A minibinder against an aromatic and cationic site on a thioredoxin-like fold domain

A protein surface that mixes flat aromatic rings, greasy side chains and positive charge sets a binder a double problem. The rings and aliphatic groups favor close, water-excluding contact, whereas the charged groups keep their hold on water unless something polar or acidic replaces it. A small binder must meet both demands with few residues. The target here is a thioredoxin-like fold domain-containing protein from Betaproteobacteria, and the binder is a minibinder of 73 residues. Structures and effects alike are computed from modelled interfaces; none has been measured, so whether any of these designs binds is unknown.

Target sequence: MSVLLCGAAQANDSKFDKPLEQALASMKADTPVTLVYFSARDCRWCTYWEQGLFRDSAGQKFMKSVASKQVKMVTVKKQSLSVWHQPDEFPAEVAFVRDARLRDGRITDLKGYPWFSLYVGQTLVADSFEWDKDMLPAIEKVAARKATIK
Starting binder sequence: MKDLADFNRRIREEGATEEEIRKAAKVPPKNNLYGIKIVFKDGRVIIFYFDFEDDRDFVFNILKEEGFEEDYQ

Structure prediction before any mutation:
């Protein structure tokens, strides 16, 4: 029986380097880029990412950014942190995300909130609750690449 | 219910920005509500009361991380 403690801290950085590199190399101008934003109604950090306090939040700054023009953001929001996401919370355009995370009737592997998943086509290239550290750099690479393909 | 979203709405109604905050402090509870006092650089003062202590503490801790300290004296 393994115990998940300090050893899981690097799960999203190195594990996605190869998928991200491969996606950047094979991406076409019409390849969809999807950012799935997992949220909950009672999540204080989610509200902070969405609204901030006094200034534009990280979410609001992203939506105004050049990079966001290359990315479709899809929100999957549950009623409470204390319940599982339900399969019917997923819009049809991200049904593949729902299916990839569904195990034993539950949507799994969301280790904190807000959670972000970045897909190039249907390939997962970043998956983290660390917006500044993990998600924004990956989004910017993909968006910059997509903007240059014509 | 008074939560983070309600606090944000109140701040937007005041027309405040991050550059306008001078100080913040927890205030004594009132009618079982949990308050934060915000002092702006232009002298405005607001007090906002949350329904729950945990919500008040969450907002206050964010303010502390941004460098707004409790005014002791």
């Amino acid at each position: 029986m393994s115990v998940l403690l300090c050893g899981a801290a690097q799960a999203n950085d190195s594990k996605f380097d190869k998928p991200l590199e491969q996606a950047l190399a094979s991406m076409k101008a019409d390849t969809p880029v999807t950012l799935v934003y997992f949220s909950a109604r009672d999540c204080r950090w989610c509200t902070y990412w969405e609204q901030g306090l006094f200034r534009d939040s990280a979410g609001q700054k992203f939506m105004k950014s050049v990079a966001s023009k290359q990315v479709k953001m899809v929100t999957v929001k549950k009623q409470s942190l204390s319940v599982w996401h339900q399969p019917d919370e997923f819009p049809a355009e991200v049904a593949f995300v729902r299916d990839a995370r569904l195990r034993d009737g539950r949507i799994t592997d969301l280790k904190g909130y807000p959670w972000f998943s970045l897909y190039v086509g249907q390939t997962l290239v970043a998956d983290s609750f660390e917006w500044d550290k993990d998600m924004l750099p990956a989004i910017e690479k993909v968006a910059a690449r997509k903007a240059t393909i014509k | 219910m008074k939560d983070l979203a309600d606090f944000n709405r109140r701040i937007r109604e005041e027309g405040a920005t991050e550059e306008e905050i001078r100080k913040a402090a927890k205030v004594p509870p009132k009618n079982n509500l949990y308050g934060i006092k915000i002092v702006f650089k232009d002298g405005r003062v607001i007090i906002f009361y949350f329904d729950f202590e945990d919500d008040r503490d969450f907002v206050f801790n964010i303010l502390k991380e941004e460098g707004f300290e409790e005014d002791y004296q």

The target site combines a helical stretch, with Arg44, Trp45, Thr47, Tyr48 and Gln51, and the loop after it, with Gly52, Leu53, Phe54 and Arg55. Each trial below alters the template, meaning the best design so far. At first the template is the starting design, whose placement on the target is not modelled with confidence, so its contacts cannot be listed.

Trial 1 makes two edits in the binder, Arg12Gln in helix 1 and Glu18Asp in the loop that follows. Predicted binding is essentially unchanged, and the template stays as it was. Neither the old nor the new side chains have a reliable position against the target. Both edits keep a polar side chain, which may be why so little changes.

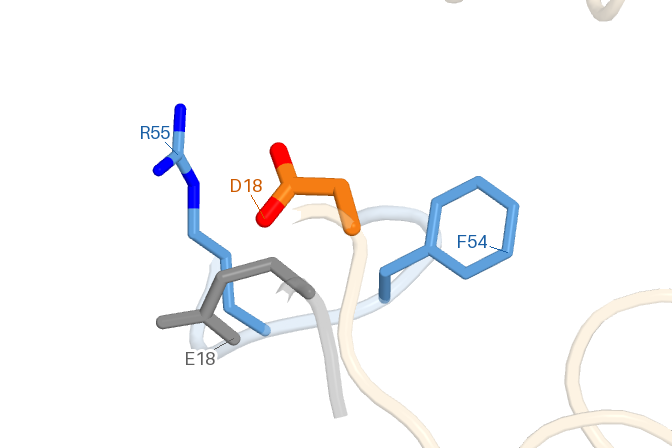
Close-up of Glu18Asp, with the old side chain in gray, the new one in orange and the target's Phe54 and Arg55 in blue. Dashes in these pictures mark polar contacts in a single prediction; only those that persist from model to model count as bonds in the text.

Trial 2 tests Asp54Glu in binder helix 2. The edit is predicted to be tolerated, ranking level with the template, which is kept. Without a dependable pose no contact can be compared, but the negative charge survives and the side chain is only slightly longer, a likely reason for the small effect.

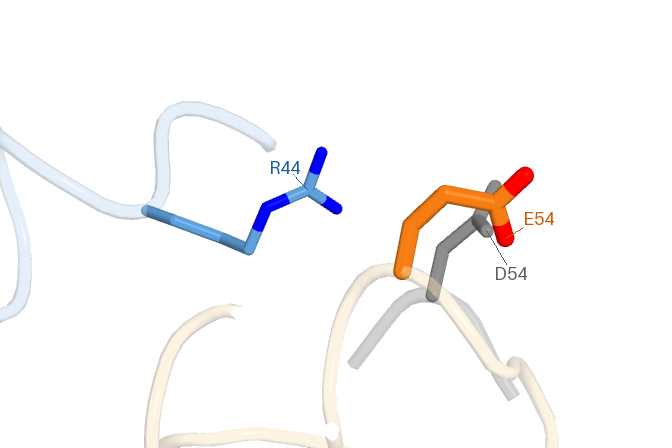
Close-up of Asp54Glu in the binder beside the target's Arg44.

Trial 3 pairs Phe58Leu with Glu66Asp, both in binder helix 2. The pair ranks worse and is dropped. The first edit replaces an aromatic ring with a smaller aliphatic group; the second shortens an acid. No trusted contacts exist before or after, so the loss cannot be assigned to either one.

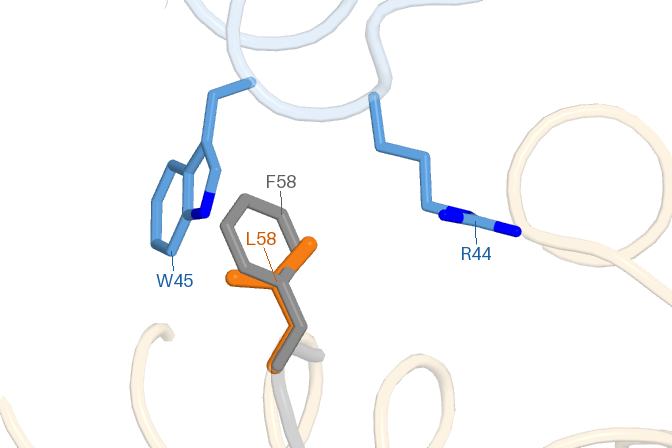
Close-up of Phe58Leu near the target's Arg44 and Trp45, with the old binder laid onto the new pose.

Trial 4 combines Asn8His in binder helix 1 with Phe58Glu in helix 2. The pair is computed to be unfavorable, and the template stands. One edit swaps a small amide for a bulkier ring, and the other puts a charge where an aromatic group was. The contacts are again undefined, and the two effects remain entangled.

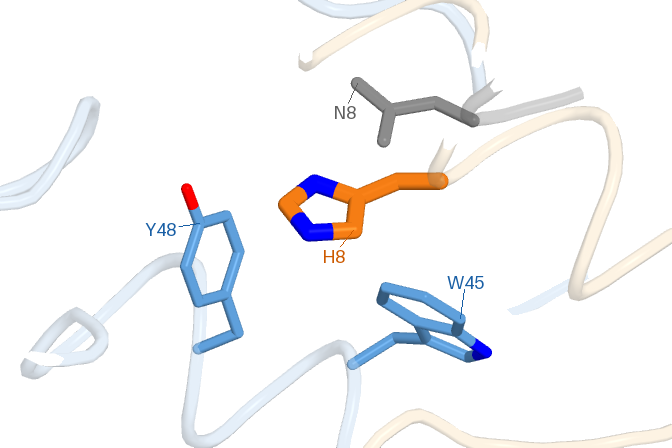
Close-up of Asn8His near the target's Trp45 and Tyr48, with the old binder laid onto the new pose.

Trial 5 brings together Ala5Ser in binder helix 1 and Glu66Met in helix 2. The modelled interaction gets stronger, and both edits enter the template. Ser5 now hydrogen-bonds to the target's Gln51, while Met66 lies lightly against Leu53. Exchanging an acid for a greasy side chain plausibly suits Leu53, though the trial does not separate the two contributions.

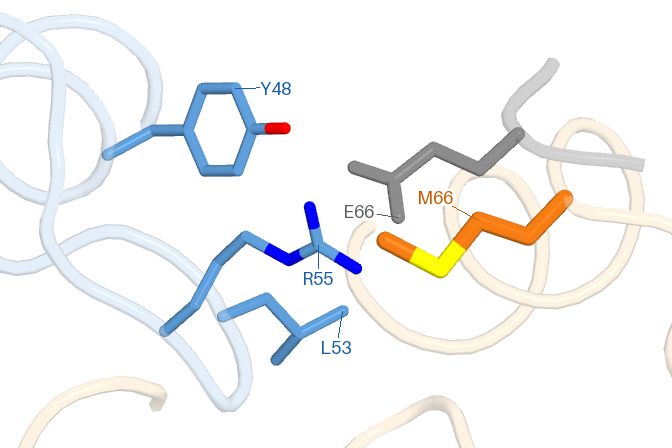
Close-up of Glu66Met in the binder with the target's Tyr48, Leu53 and Arg55.

Trial 6 applies Leu4Ala and Arg12Tyr in binder helix 1, together with Thr17Glu in the following loop. The trio ranks worse than the template and is not kept. In the template, Leu4 is packed against the target's Thr47 and Tyr48, Arg12 makes slight contact with Gln51 and Gln60, and Thr17 grazes Phe54. None of the three replacements has a confidently modelled contact. Alanine's smaller side chain would be expected to cover less of Tyr48, but the trial cannot isolate that cost.

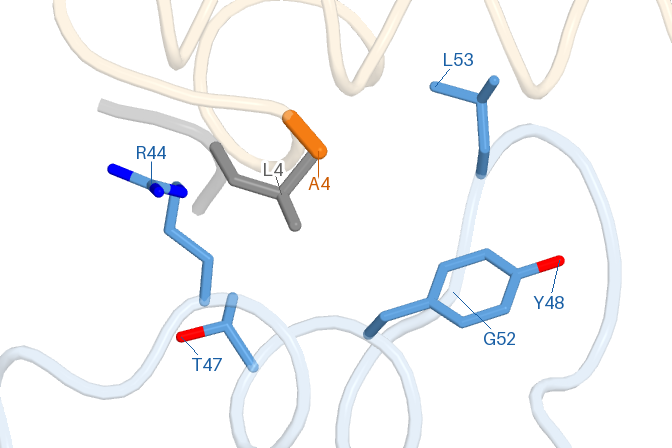
Close-up of Leu4Ala in the binder with the target's Arg44, Thr47, Tyr48, Gly52 and Leu53.

Trial 7 joins Glu18Gly, in the loop after binder helix 1, to Asp54Glu in helix 2. Predicted binding is again about the same, so the template does not change. Glu18 packs against the target's Phe54 and Arg55 and forms a salt bridge with Arg55; Gly18 keeps only a faint contact with Phe54. Residue 54 touches Arg44 lightly in either form. That so much contact disappears at little cost suggests that the salt bridge adds little net benefit, perhaps because both charges must give up water to form it.

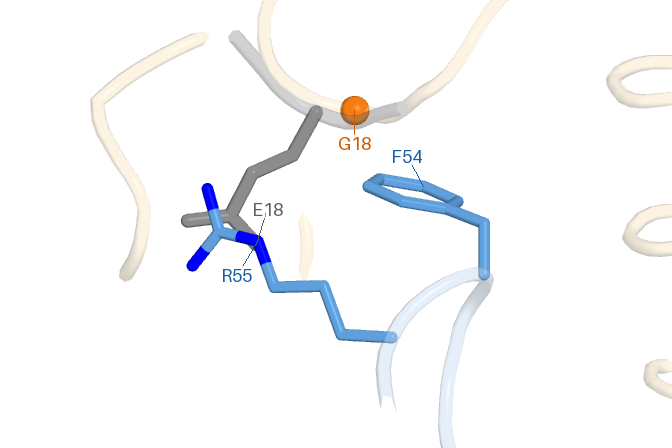
Close-up of Glu18Gly in the binder with the target's Phe54 and Arg55.

Trial 8 changes one loop residue of the binder, Ile21Val. The edit is predicted to be advantageous, and Val21 joins the template. Both side chains pack on the target's Phe54, and elsewhere Val59 of the binder loses its firmer packing on Leu53. The listed contacts therefore do not explain the gain.

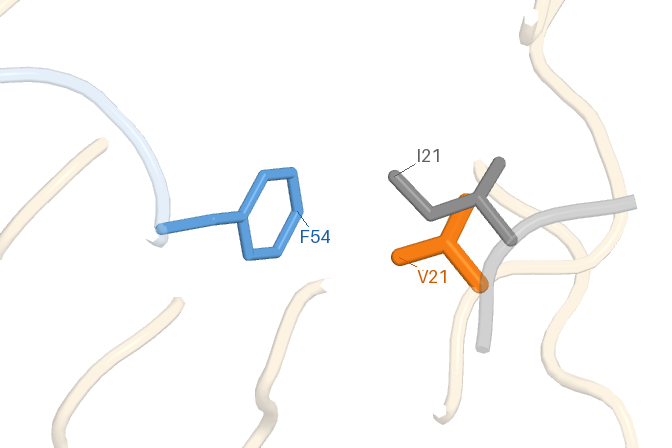
Close-up of Ile21Val in the binder against the target's Phe54.

Trial 9 enlarges a side chain in binder helix 2 with Val59Ile. It ranks better, and Ile59 is carried forward. The residue itself has only marginal contact with the target's Leu53 before and after. Its neighbors do more: Leu4 now packs on Leu53, and Met66 on Phe54. The benefit may thus be indirect, with the larger aliphatic group helping to settle the residues around it.

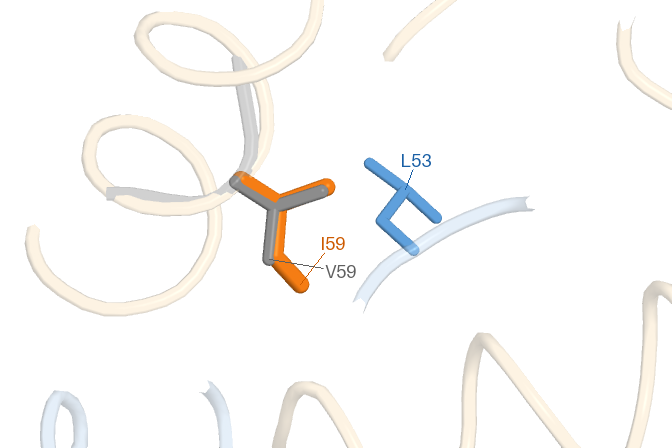
Close-up of Val59Ile in the binder near the target's Leu53.

Trial 10 tests Leu4Ile in binder helix 1 with Met66Tyr in helix 2. Together they weaken the modelled interaction, and the template is retained. Leu4 packs on the target's Thr47, Tyr48 and Leu53, whereas Ile4 packs on Arg44 and Thr47. Met66 covers Leu53, Phe54 and Arg55; Tyr66 keeps the first two and gains a hydrogen bond to Tyr48. That new bond evidently does not offset the rest, and one plausible cost is the exchange of greasy contact for contact with a charged residue at position 4.

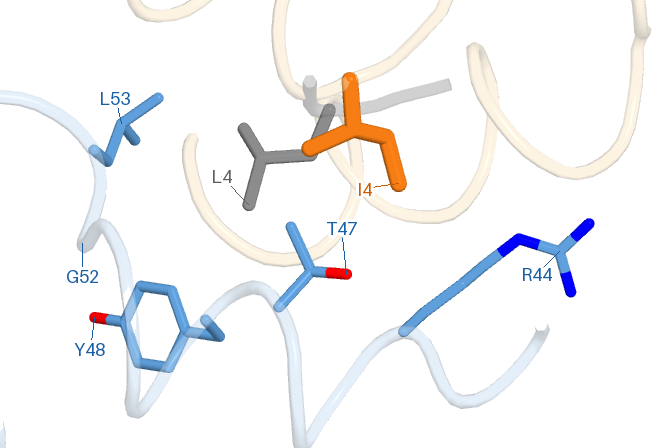
Close-up of Leu4Ile in the binder with the target's Arg44, Thr47, Tyr48, Gly52 and Leu53.

Trial 11 introduces two larger rings, Ser5His in binder helix 1 and Glu18Tyr in the loop. The pair is predicted to be strongly damaging and is discarded. Ser5 gives up its hydrogen bond to the target's Gln51, and Glu18 its packing on Phe54 and Arg55 along with the salt bridge to Arg55. Neither new residue is placed with confidence. Added bulk may be hard to accommodate, but which edit does the harm is unresolved.

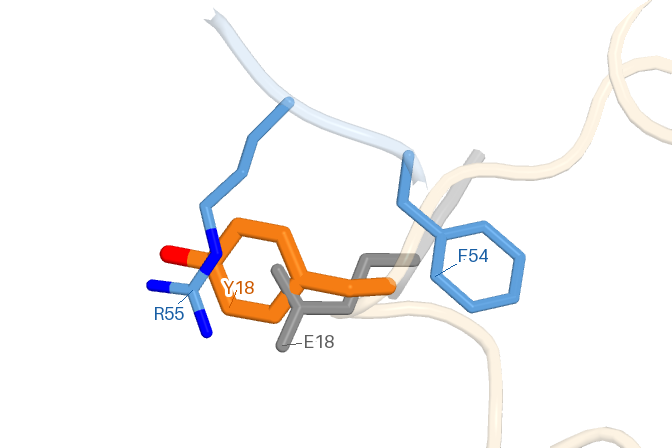
Close-up of Glu18Tyr in the binder with the target's Phe54 and Arg55.

Trial 12 alters two binder loops, with Thr17Lys and Asp51Tyr. Predicted binding is improved, and both edits are taken into the template. Residue 17 skims the target's Phe54 before and after, and residue 51 has no lasting contact with the target in either form. The contacts leave this gain unexplained and give no basis for crediting one edit over the other.

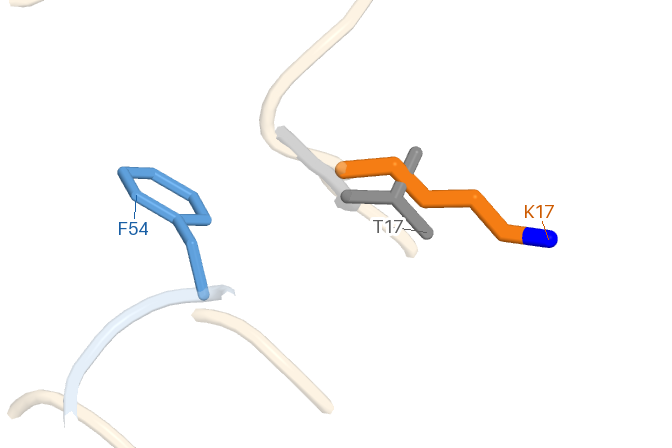
Close-up of Thr17Lys in the binder near the target's Phe54.

Trial 13 tries Asp54Glu by itself in binder helix 2. It ranks about level with the template, which is left alone. Asp and Glu both make the same slight contact with the target's Arg44, and both carry the negative charge that suits a cationic neighbor.

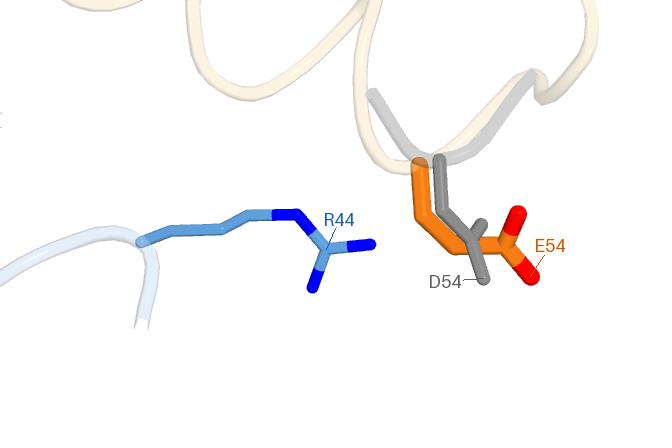
Close-up of Asp54Glu in the binder near the target's Arg44.

Trial 14 isolates Phe58Leu in binder helix 2. Predicted binding is sharply reduced, so Phe58 stays. Its ring packs on the target's Arg44 and Trp45, while Leu58 has no dependable contact. Leucine is also greasy, so the likely loss is the broad aromatic surface that can lie against both a ring and a cation.

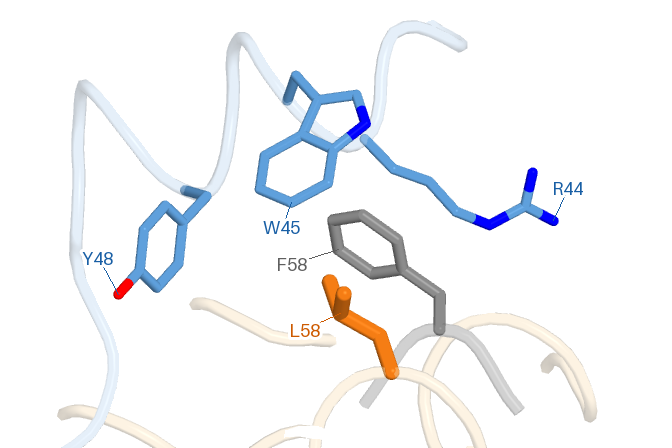
Close-up of Phe58Leu in the binder with the target's Arg44, Trp45 and Tyr48.

Trial 15 repeats Phe58Leu and adds Asp55Trp, also in binder helix 2. The double edit is computed to be highly unfavorable and is rejected. Asp55 forms a salt bridge with the target's Arg44, and Phe58 packs on Arg44 and Trp45; neither replacement is confidently placed. A new aromatic ring at position 55 does not make up for the one removed at 58.

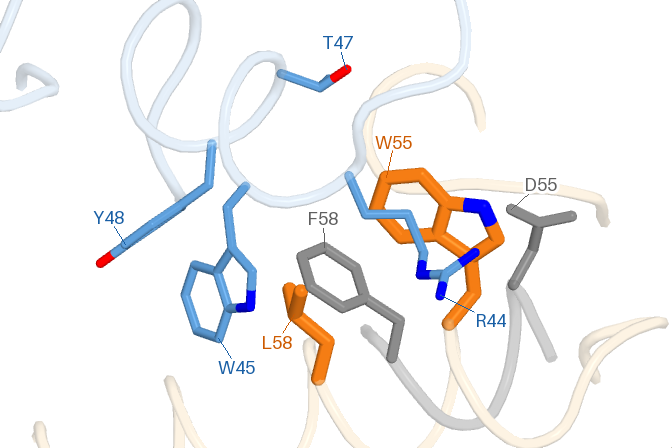
Close-up of Phe58Leu and Asp55Trp in the binder with the target's Arg44, Trp45, Thr47 and Tyr48.

Trial 16 examines Asp55Trp alone. It ranks worse, though the drop is not large, and Asp55 is retained. Trp55 packs on the target's Arg44 and Thr47 in place of the salt bridge to Arg44. Nearby, the binder's Asp54 takes up a salt bridge with Arg44 and Phe58 adds packing on Tyr48, but Met66 loses Arg55. An acid at position 55 appears to answer Arg44 better than a bulky ring does.

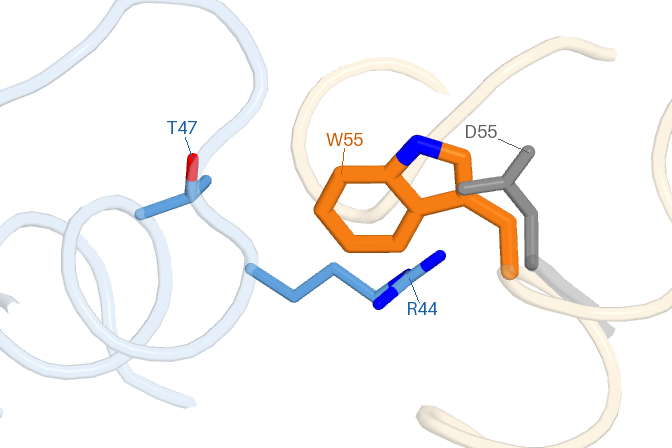
Close-up of Asp55Trp in the binder with the target's Arg44 and Thr47.

Trial 17 makes three edits in the binder: Ala16Leu in a loop, Arg22Lys in strand 1 and Asp54Glu in helix 2. The modelled interaction gets stronger, and all three enter the template. Leu16 brushes the target's Phe54 as Ala16 did, residue 22 has no steady contact with the target, and residue 54 still meets Arg44 only lightly. Phe58 gains packing on Tyr48, which may contribute, but the source of that shift is not isolated.

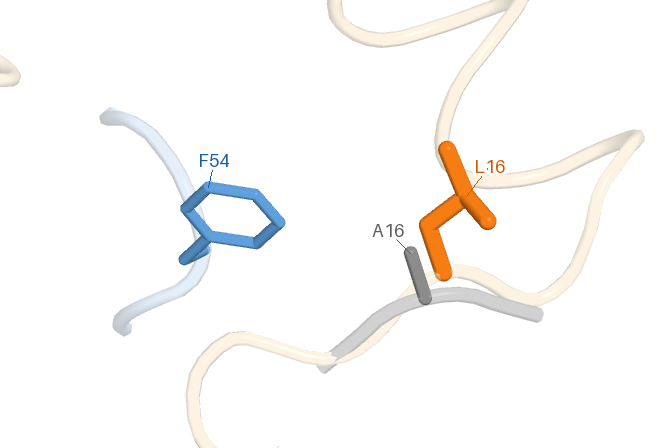
Close-up of Ala16Leu in the binder near the target's Phe54.

Trial 18 replaces a branched side chain in binder helix 1 with a flexible one, Ile11Met. The edit is predicted to be severely damaging, and Ile11 remains. Ile11 packs on the target's Phe54, whereas Met11 has no reliably modelled contact. Methionine is similarly greasy, so its greater flexibility, which is costly to restrain, may be the problem.

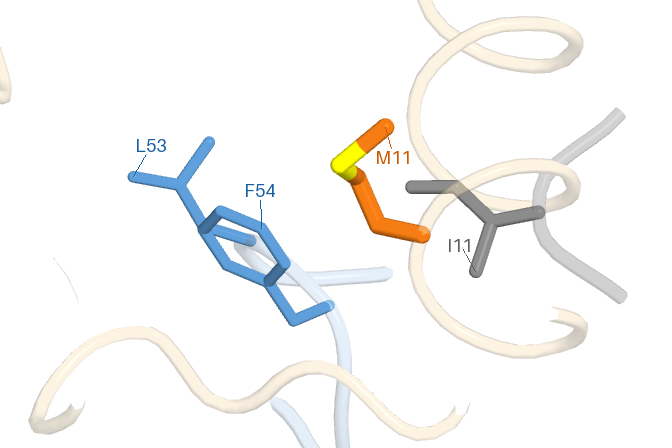
Close-up of Ile11Met in the binder with the target's Leu53 and Phe54.

Trial 19 combines Lys17Ile in the binder's loop with Glu54Asp and Phe58Asn in helix 2. The trio ranks far worse, and the template is unchanged. Phe58 packs on the target's Arg44, Trp45 and Tyr48, while Lys17 and Glu54 only skim Phe54 and Arg44. All three replacements lack a confident contact. Asn58, small and polar, would be a poor substitute for an aromatic ring, although the trial does not separate its effect from the others.

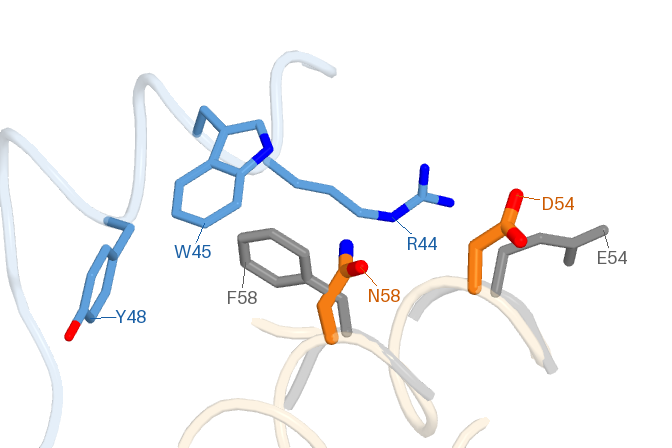
Close-up of Phe58Asn and Glu54Asp near the target's Arg44, Trp45 and Tyr48, with the variant laid onto the earlier design's pose.

The best design is therefore the template left by trial 17. It carries Ala5Ser, Ala16Leu, Thr17Lys, Ile21Val, Arg22Lys, Asp51Tyr, Asp54Glu, Val59Ile and Glu66Met, it ranks far better than the starting design, and its interface is modelled with confidence.

Best binder sequence: MKDLSDFNRRIREEGLKEEEVKKAAKVPPKNNLYGIKIVFKDGRVIIFYFYFEEDRDFIFNILKEMGFEEDYQ

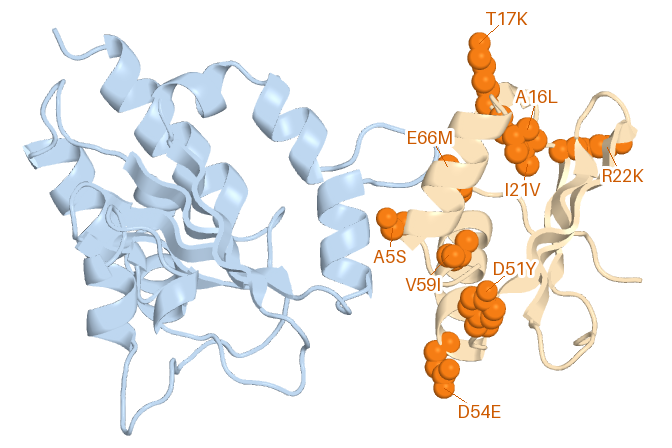
The whole complex, with the target in pale blue, the binder in pale orange and the side chains that differ from the start as orange spheres.

The predictions favor a binder that covers this target's rings with well-fitted greasy groups and meets its charge with acids. Position 58 most clearly needs an aromatic side chain, with Phe58 lying over Arg44, Trp45 and Tyr48; leucine alone is strongly disfavored. Position 11 favors isoleucine against Phe54, and methionine is a poor exchange. Position 55 favors an acid paired with Arg44 over tryptophan, while position 54 accepts either acid. Valine at 21 and isoleucine at 59 are favored, the latter perhaps through its neighbors.

Other lessons are less certain because edits came together. Leucine at 4 and methionine at 66 look suitable for the greasy surface around Tyr48, Leu53 and Phe54, and a small serine at 5 suits Gln51. Asn8, which hydrogen-bonds to Gln51 and to the backbone of Gly52, seems worth keeping, as do Phe7, Ile62 and Leu63, which pack on the Tyr48 to Phe54 stretch but were never varied. At position 18 the salt bridge to Arg55 appears dispensable, though tyrosine there is suspect. Above all, the predictions advise against removing the ring at 58, and against assuming that an added contact or hydrogen bond will repay the loss of a well-packed one.